Scientist: How does a nanobody grip a mostly helical surface where greasy side chains lie among charged ones? It has to cover the former without stranding the latter away from water. The target is a bacterial protein with a lysozyme inhibitor LprI-like N-terminal domain.

Target: MKCYPALLLLLATTAAQAGDDCNEPTTQAAMNICAMQDYARADAALNAAYKKLVSTLDKAQLGRLKTAQRAWIGFRDAQCDYEAGAYEGGSIAPLIHSGCLSTLTEQRTKALTALLDMP

Starting nanobody: QVQLVESGGGLVQPRGSLRLSCAASGFTSDLRIVSWYRQAPGKEREMVSTIVIKYGATNYSDSVKGRFTISRDNAKNTVYLHMNSLKPEDTAVYYCNARVLFGFPWGQGTQVTVSS

The two are predicted to dock like this:
Amino acid sequence: MKCYPALLLLLATTAAQAGDDCNEPTTQAAMNICAMQDYARADAALNAAYKKLVSTLDKAQLGRLKTAQRAWIGFRDAQCDYEAGAYEGGSIAPLIHSGCLSTLTEQRTKALTALLDMP
Amino acid sequence: QVQLVESGGGLVQPRGSLRLSCAASGFTSDLRIVSWYRQAPGKEREMVSTIVIKYGATNYSDSVKGRFTISRDNAKNTVYLHMNSLKPEDTAVYYCNARVLFGFPWGQGTQVTVSS
């Protein structure tokens, strides 16, 4: 094994495990990154649920859903700015911001998915 | 709704140690952030320490860094404040506070008195 491949074969790849293990991040930087990844996944799930719901609507109901979604986005952004603002200047603030976005986005996805289950 | 109940306050000598507990009940799956605050007589309530439940990230005020440790027992839905090297200046009512999706519930507080 080359110098680089030999490091992979030692199975003592704790650095790779730490970079991949968002179940137990150990540094603030890793926690912030994992929270951003959680939000990215929550956002993708929301977009998927939204597109699915859109595909079931006529033009009038689509217009109403778009209006509701825009209002919700405004709420999400304002609420999470407020929440993170309590920690402004601290290294924890980006984590609190991403966590807030993720939580609100997951709740919105559940709400949109429930509408899909109601014909 | 999340309800918070503090316990573990009391009288302790300087350089002593004390552990406060903040027990959460109700819709504890909504529990996102738990903080300890304190209010000494004649002073404004001030933040002491914060823990972000999902990630375990912690934050401390400068006045307690190195002396206090915040931690969580997930199985018991309880957050602890381990207070070491206590000083008379740490005398206060200690409150826990949580951030949930739509609210900021407070506990009723527990008195910590560090005698001189």
């Amino acid at each position: 094994m080359k110098c680089y491949p030999a490091l992979l074969l030692l199975l003592a790849t704790t650095a790779a495990q730490a970079g991949d293990d968002c179940n137990e991040p150990t540094t603030q930087a890793a926690m912030n990154i994992c929270a951003m990844q959680d939000y990215a996944r929550a956002d993708a799930a929301l977009n998927a649920a939204y597109k699915k719901l859109v595909s079931t609507l006529d033009k009038a109901q689509l217009g109403r859903l778009k209006t509701a979604q825009r209002a919700w986005i405004g709420f999400r952004d304002a609420q999470c700015d407020y929440e993170a603002g309590a920690y402004e200047g601290g290294s924890i603030a980006p984590l609190i911001h991403s966590g807030c976005l993720s939580t609100l986005t997951e709740q919105r996805t559940k709400a949109l998915t429930a509408l899909l289950d109601m014909p | 709704q999340v309800q918070l109940v503090e316990s573990g306050g009391g009288l302790v000598q300087p350089r002593g140690s004390l552990r406060l507990s903040c027990a959460a009940s109700g819709f504890t799956s909504d529990l996102r952030i738990v903080s300890w605050y304190r209010q000494a007589p004649g002073k404004e309530r001030e933040m002491v320490s914060t823990i972000v439940i999902k990630y375990g990230a912690t934050n401390y005020s400068d006045s307690v860094k190195g002396r206090f440790t915040i931690s969580r027992d997930n199985a018991k839905n309880t957050v602890y404040l381990h207070m070491n090297s206590l000083k008379p200046e740490d005398t206060a009512v200690y409150y826990c506070n949580a951030r949930v999706l739509f609210g900021f519930p407070w506990g009723q507080g527990t008195q910590v008195t560090v005698s001189s």

Colleague: The structures and outcomes here all come from computation, so they are plausible expectations that no measurement has confirmed. Numbering runs sequentially along each chain, without an antibody scheme.

Scientist: Take K54H+G56I, in CDR2. K54 forms a salt bridge with target D38, and G56 grazes target M31. What happens?

Colleague: The mutant underperforms the start by a wide margin in silico, with no reliable placement on the target. Losing the charge pair or replacing a flexible glycine could be responsible, but the two can't be separated.

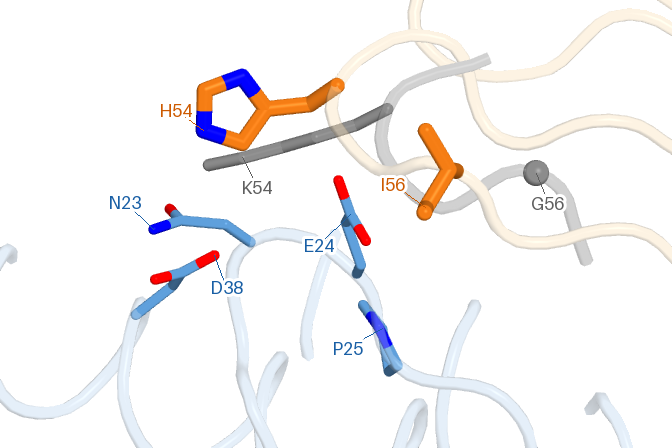
K54H+G56I near target P25 and D38, with old side chains gray, new ones orange and target residues blue. The close-ups each come from a single predicted structure, whose polar contacts are dashed; the text counts only contacts that most of the models share.

Scientist: What about R32D in CDR1? The arginine pairs with target E83 and rests against target T103.

Colleague: It outperforms the start in silico and becomes the running best. D32 hydrogen-bonds to T103, and binder R99 now forms the salt bridge with E83, perhaps relieved of a competing arginine. Binder Y55 gains contact with target P25 and a hydrogen bond to the target's C34 backbone, although binder K54 comes near the like-charged target R41.

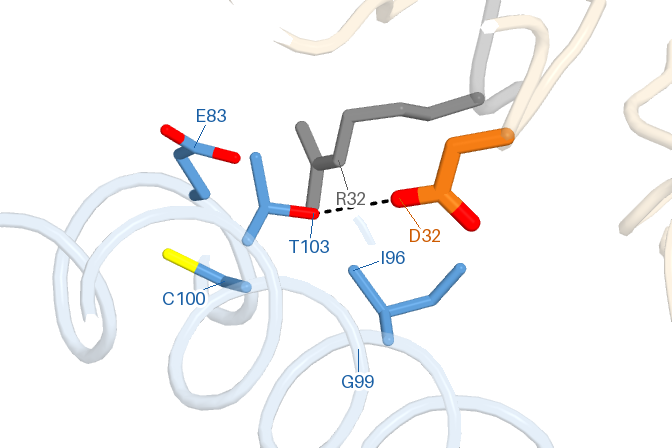
R32D beside target E83 and T103.

Scientist: With D32 kept, what does R99K+F102H do in CDR3? R99 touches target E83 and T103, while F102 lies against target Q107.

Colleague: In silico, it underperforms. K99 keeps the salt bridge but loses T103, H102 finds no steady partner, and hydrogen bonds from binder D32 to T103 and binder T50 to target Y87 disappear. Either smaller side chain may cover the helices less well.

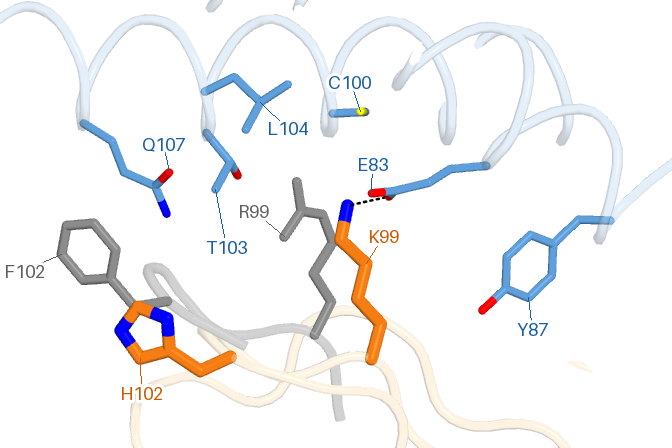
R99K+F102H with target E83, T103 and Q107.

Scientist: And Y55L? This CDR2 tyrosine nestles among target P25, M31, C34, A35 and L95, hydrogen-bonding to D38 and the C34 backbone.

Colleague: That mutant underperforms badly in silico. Leucine touches only C34 and D38, the nanobody shifts, and binder T50 leaves target Y87. The site seems to need both a broad ring for its nonpolar walls and a hydroxyl for its polar groups.

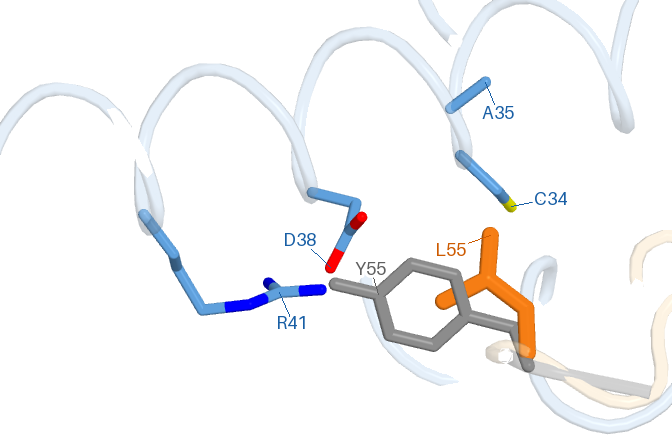
Y55L near target C34 and D38, with the old binder laid onto the new pose.

Scientist: How about N59Y+F104H? N59 in CDR2 contacts target Y87 and I92, and F104 in CDR3 only brushes target E83.

Colleague: It comes out about level in silico, so the running best stands. Both new residues keep the old partners, while binder R99 trades target T103 for C100. The larger ring at 59 apparently fits without adding much.

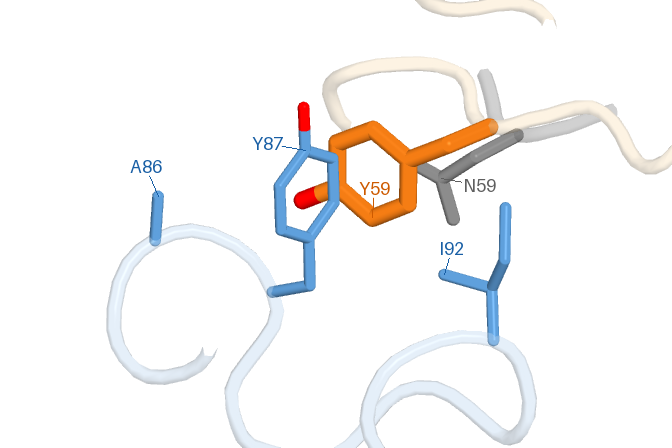
N59Y beside target A86, Y87 and I92.

Scientist: Consider T58I+R99W. T58 in CDR2 skims target I92, and R99 holds its salt bridge to target E83.

Colleague: The pair falls far short in silico, and no dependable pose emerges. Tryptophan is bulky and can't replace the charge, a plausible cause, though T58I may contribute.

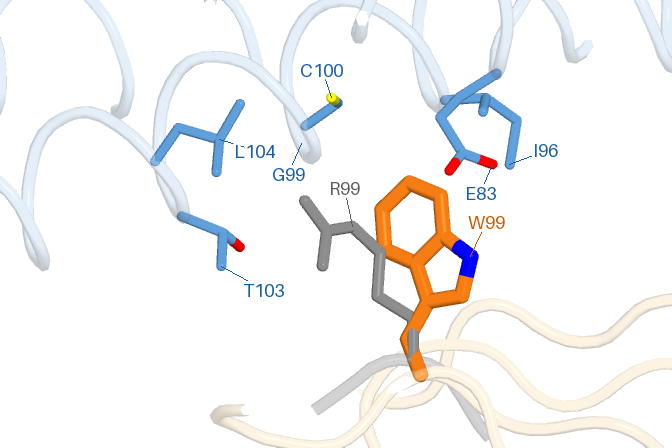
R99W among target E83, C100 and T103.

Scientist: And R99L alone, at that same contact with target E83 and T103?

Colleague: It also underperforms heavily in silico, without a trustworthy pose. This isolates position 99. Both uncharged replacements leave the pose uncertain, whereas the lysine mutant suffers less, suggesting that positive charge opposite E83 matters.

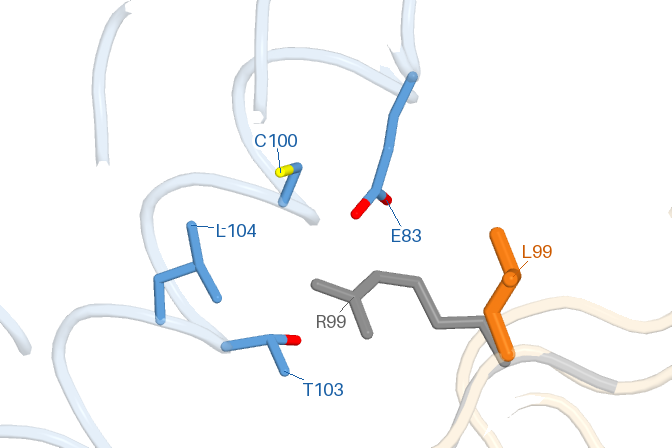
R99L laid onto the earlier design's pose, near target E83 and T103.

Scientist: What of A57V+L101V? A57 in CDR2 touches target I92. L101 in CDR3 lies along target E106, Q107 and K110, its backbone hydrogen-bonded to Q107.

Colleague: The running best far outperforms it in silico. The mutant's placement is too uncertain to read contacts from. Valine branches close to the backbone, which might be awkward at either position.

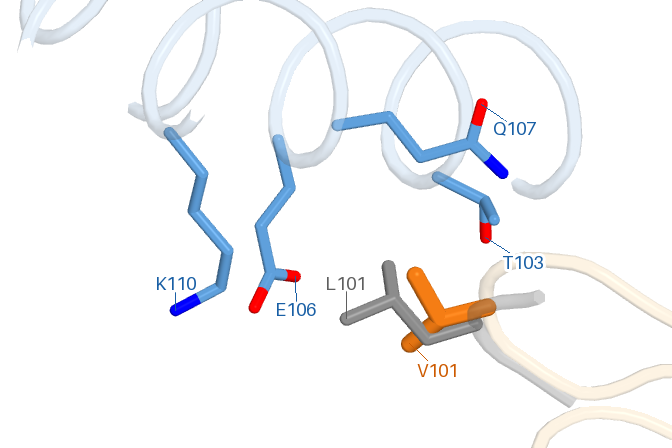
L101V laid onto the earlier design's pose, near target E106, Q107 and K110.

Scientist: Then A57V by itself, where alanine meets target I92?

Colleague: Even alone, it underperforms severely in silico. Valine reaches target M31 and L95 as well as I92, but binder Y55 loses its hydrogen bond to the target backbone, and binder D32 its bond to target T103. The extra bulk probably nudges its neighbors out of place, so more contact needn't mean a better fit.

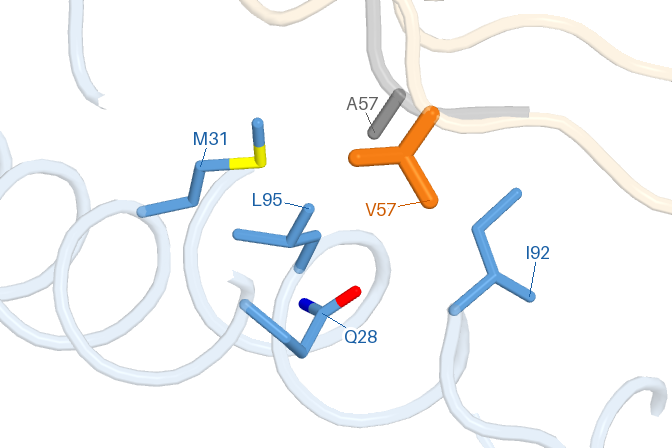
A57V among target M31, I92 and L95.

Scientist: How does N59L fare? The asparagine sits against target Y87 and I92.

Colleague: It underperforms by a long way in silico. Leucine keeps both partners, yet the hydrogen bonds from binder T50 and D32 vanish, and binder L101 loses target K110. Since the tyrosine mutant is tolerated, size is an unlikely explanation. A flat group with a polar edge may suit this spot better than a branched hydrocarbon.

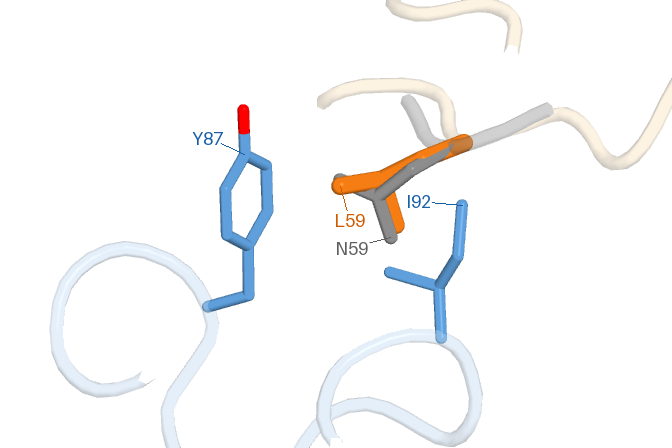
N59L beside target Y87 and I92.

Scientist: What about L31I+D32R in CDR1? L31 has no steady target contact, and D32 hydrogen-bonds to target T103.

Colleague: This mutant underperforms in silico. I31 makes no lasting contact either, R32 returns to target E83, and binder Y55 gives up target P25 and its bond to the C34 backbone. That looks like the earlier gain being undone, though L31I could share the blame.

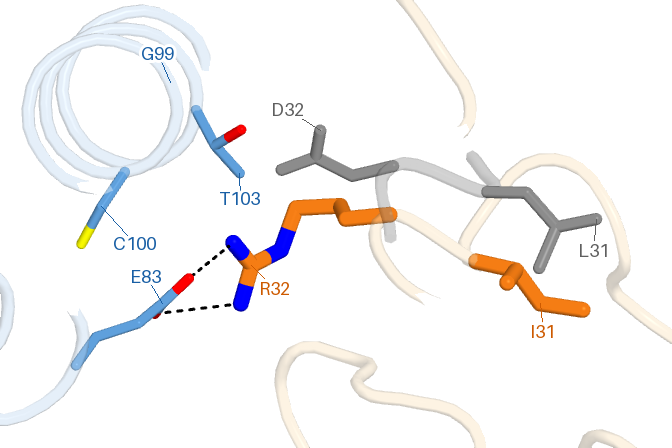
L31I+D32R with target E83 and T103.

Scientist: Suppose the change is F102Y, where the ring lies against target Q107.

Colleague: It outperforms the running best in silico and is carried forward with D32. Y102 still rests on Q107, and binder D32 loses its hydrogen bond to target T103, so that bond seems dispensable. A hydroxyl may suit these polar surroundings, but no new contact explains the gain.

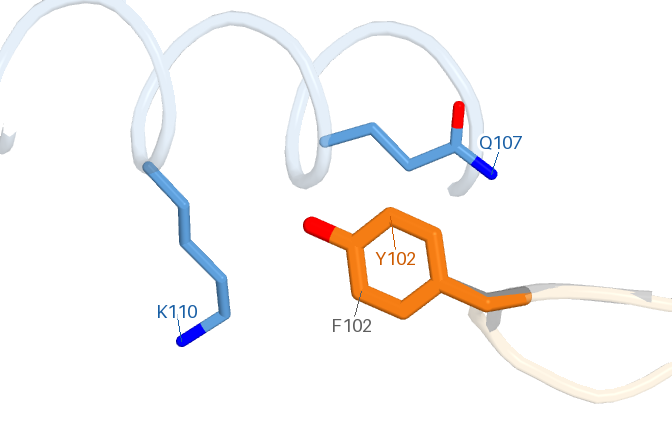
F102Y beside target Q107 and K110.

Scientist: On that background, what does L31I do alone, given that the leucine has no steady partner on the target?

Colleague: It underperforms sharply in silico. I31 remains without a partner, but binder N59 loses target Y87 and binder R99 loses target T103. The effect is presumably indirect, perhaps through the shape of CDR1.

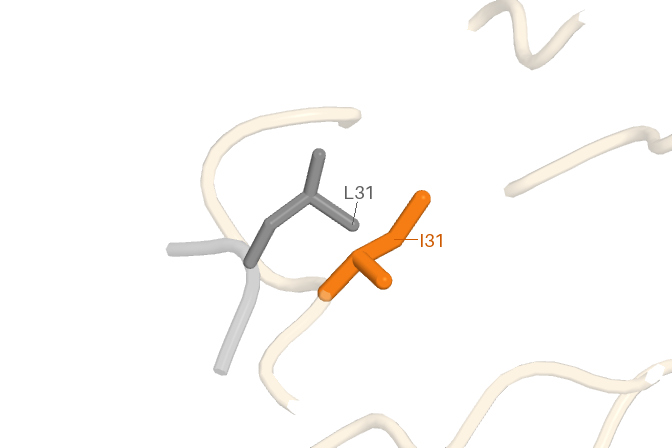
L31I, with no target residue close enough to draw.

Scientist: And D32R+V100A? D32 now only grazes target G99 and T103, and V100 in CDR3 scarcely reaches T103.

Colleague: The mutant outperforms in silico, and both changes join Y102 in the running best. This time R32 forms a salt bridge with target E106, leaving target E83 to binder R99. A100 stays marginal, while binder F104 settles against E83. Arginine at 32 may help when it has an acidic partner of its own. The smaller alanine might permit that arrangement, but neither change can be credited alone.

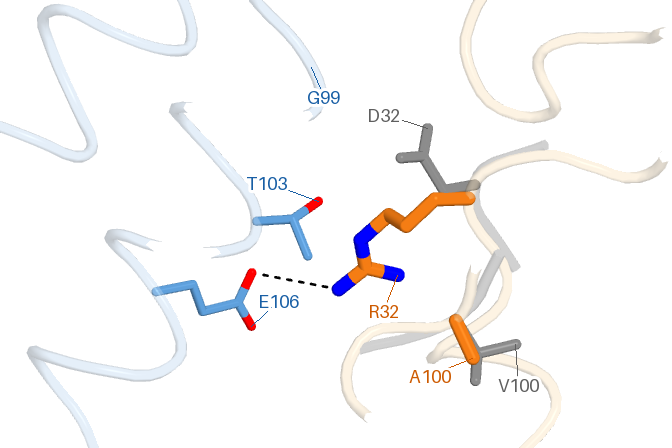
D32R+V100A with target G99, T103 and E106.

Scientist: What happens with I33L in CDR1, where isoleucine contacts target I96?

Colleague: It roughly ties in silico, so I33 stays. Leucine only brushes target Y87 and I96, suggesting that this contact tolerates some loosening.

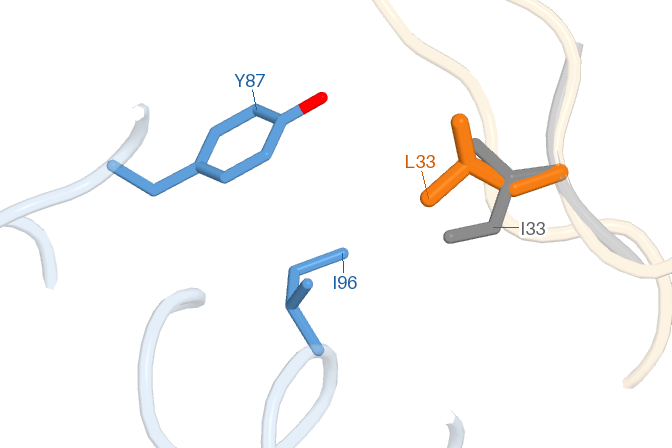
I33L near target Y87 and I96.

Scientist: And S35D+T58I? S35 in CDR1 lightly touches target Y87, as T58 does target I92.

Colleague: In silico, it underperforms greatly. D35 gains a hydrogen bond to Y87 and I58 remains peripheral, but binder Y55, N59 and L101 lose target L95, Y87 and K110, respectively. Partly burying a carboxylate may cost more than one hydrogen bond repays. However, T58I appears in two poor mutants and never alone, so it is also suspect.

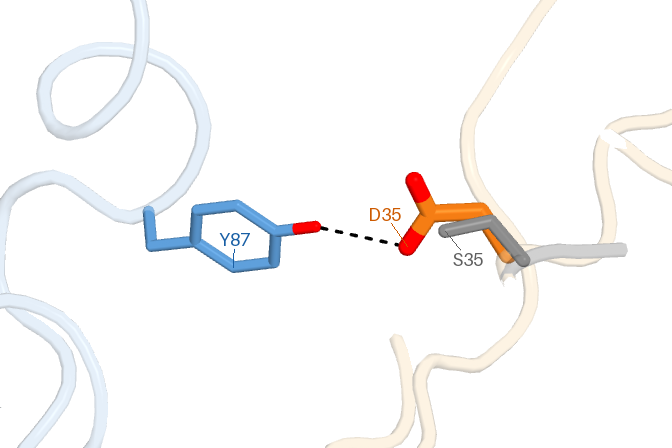
S35D beside target Y87.

Scientist: Which design comes out best overall?

Colleague: The one with V100A+F102Y, position 32 having returned to arginine. It far outperforms the start in silico, with a confidently predicted interface.

Its sequence: QVQLVESGGGLVQPRGSLRLSCAASGFTSDLRIVSWYRQAPGKEREMVSTIVIKYGATNYSDSVKGRFTISRDNAKNTVYLHMNSLKPEDTAVYYCNARALYGFPWGQGTQVTVSS

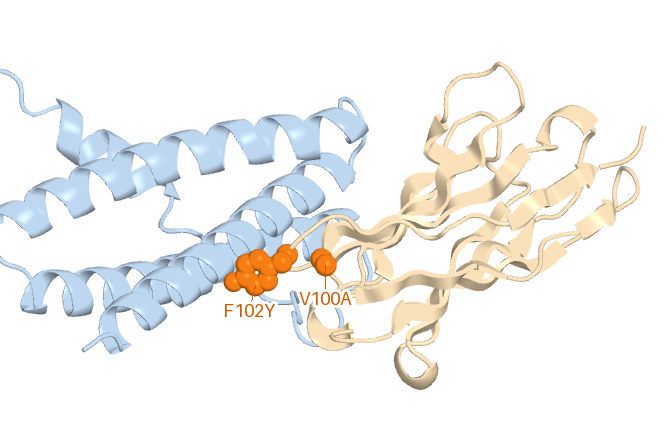
The final complex, with the target pale blue, the binder pale orange and the V100A+F102Y side chains as orange spheres.

Scientist: So what does this target want from a binder?

Colleague: The predictions favor a separate positive partner for each of three target acids: binder K54 for D38, R99 for E83 and R32 for E106. They favor tyrosine at binder 55, with its ring against target M31 and L95 and a hydrogen bond to D38. Around the target's hydrophobic patch of Y87, I92, L95 and I96, they keep the binder's nonpolar I33, M47 and V52, a small A57, a hydrogen-bonding T50, and asparagine or possibly tyrosine at 59. In CDR3, L101 and Y102 cover the target helix around Q107, with F104 against target E83.

They disfavor removing the charge at binder 99, putting leucine at 55 or 59, and crowding 57 with valine. They also favor leaving binder L31 alone, even though it makes no steady contact with the target.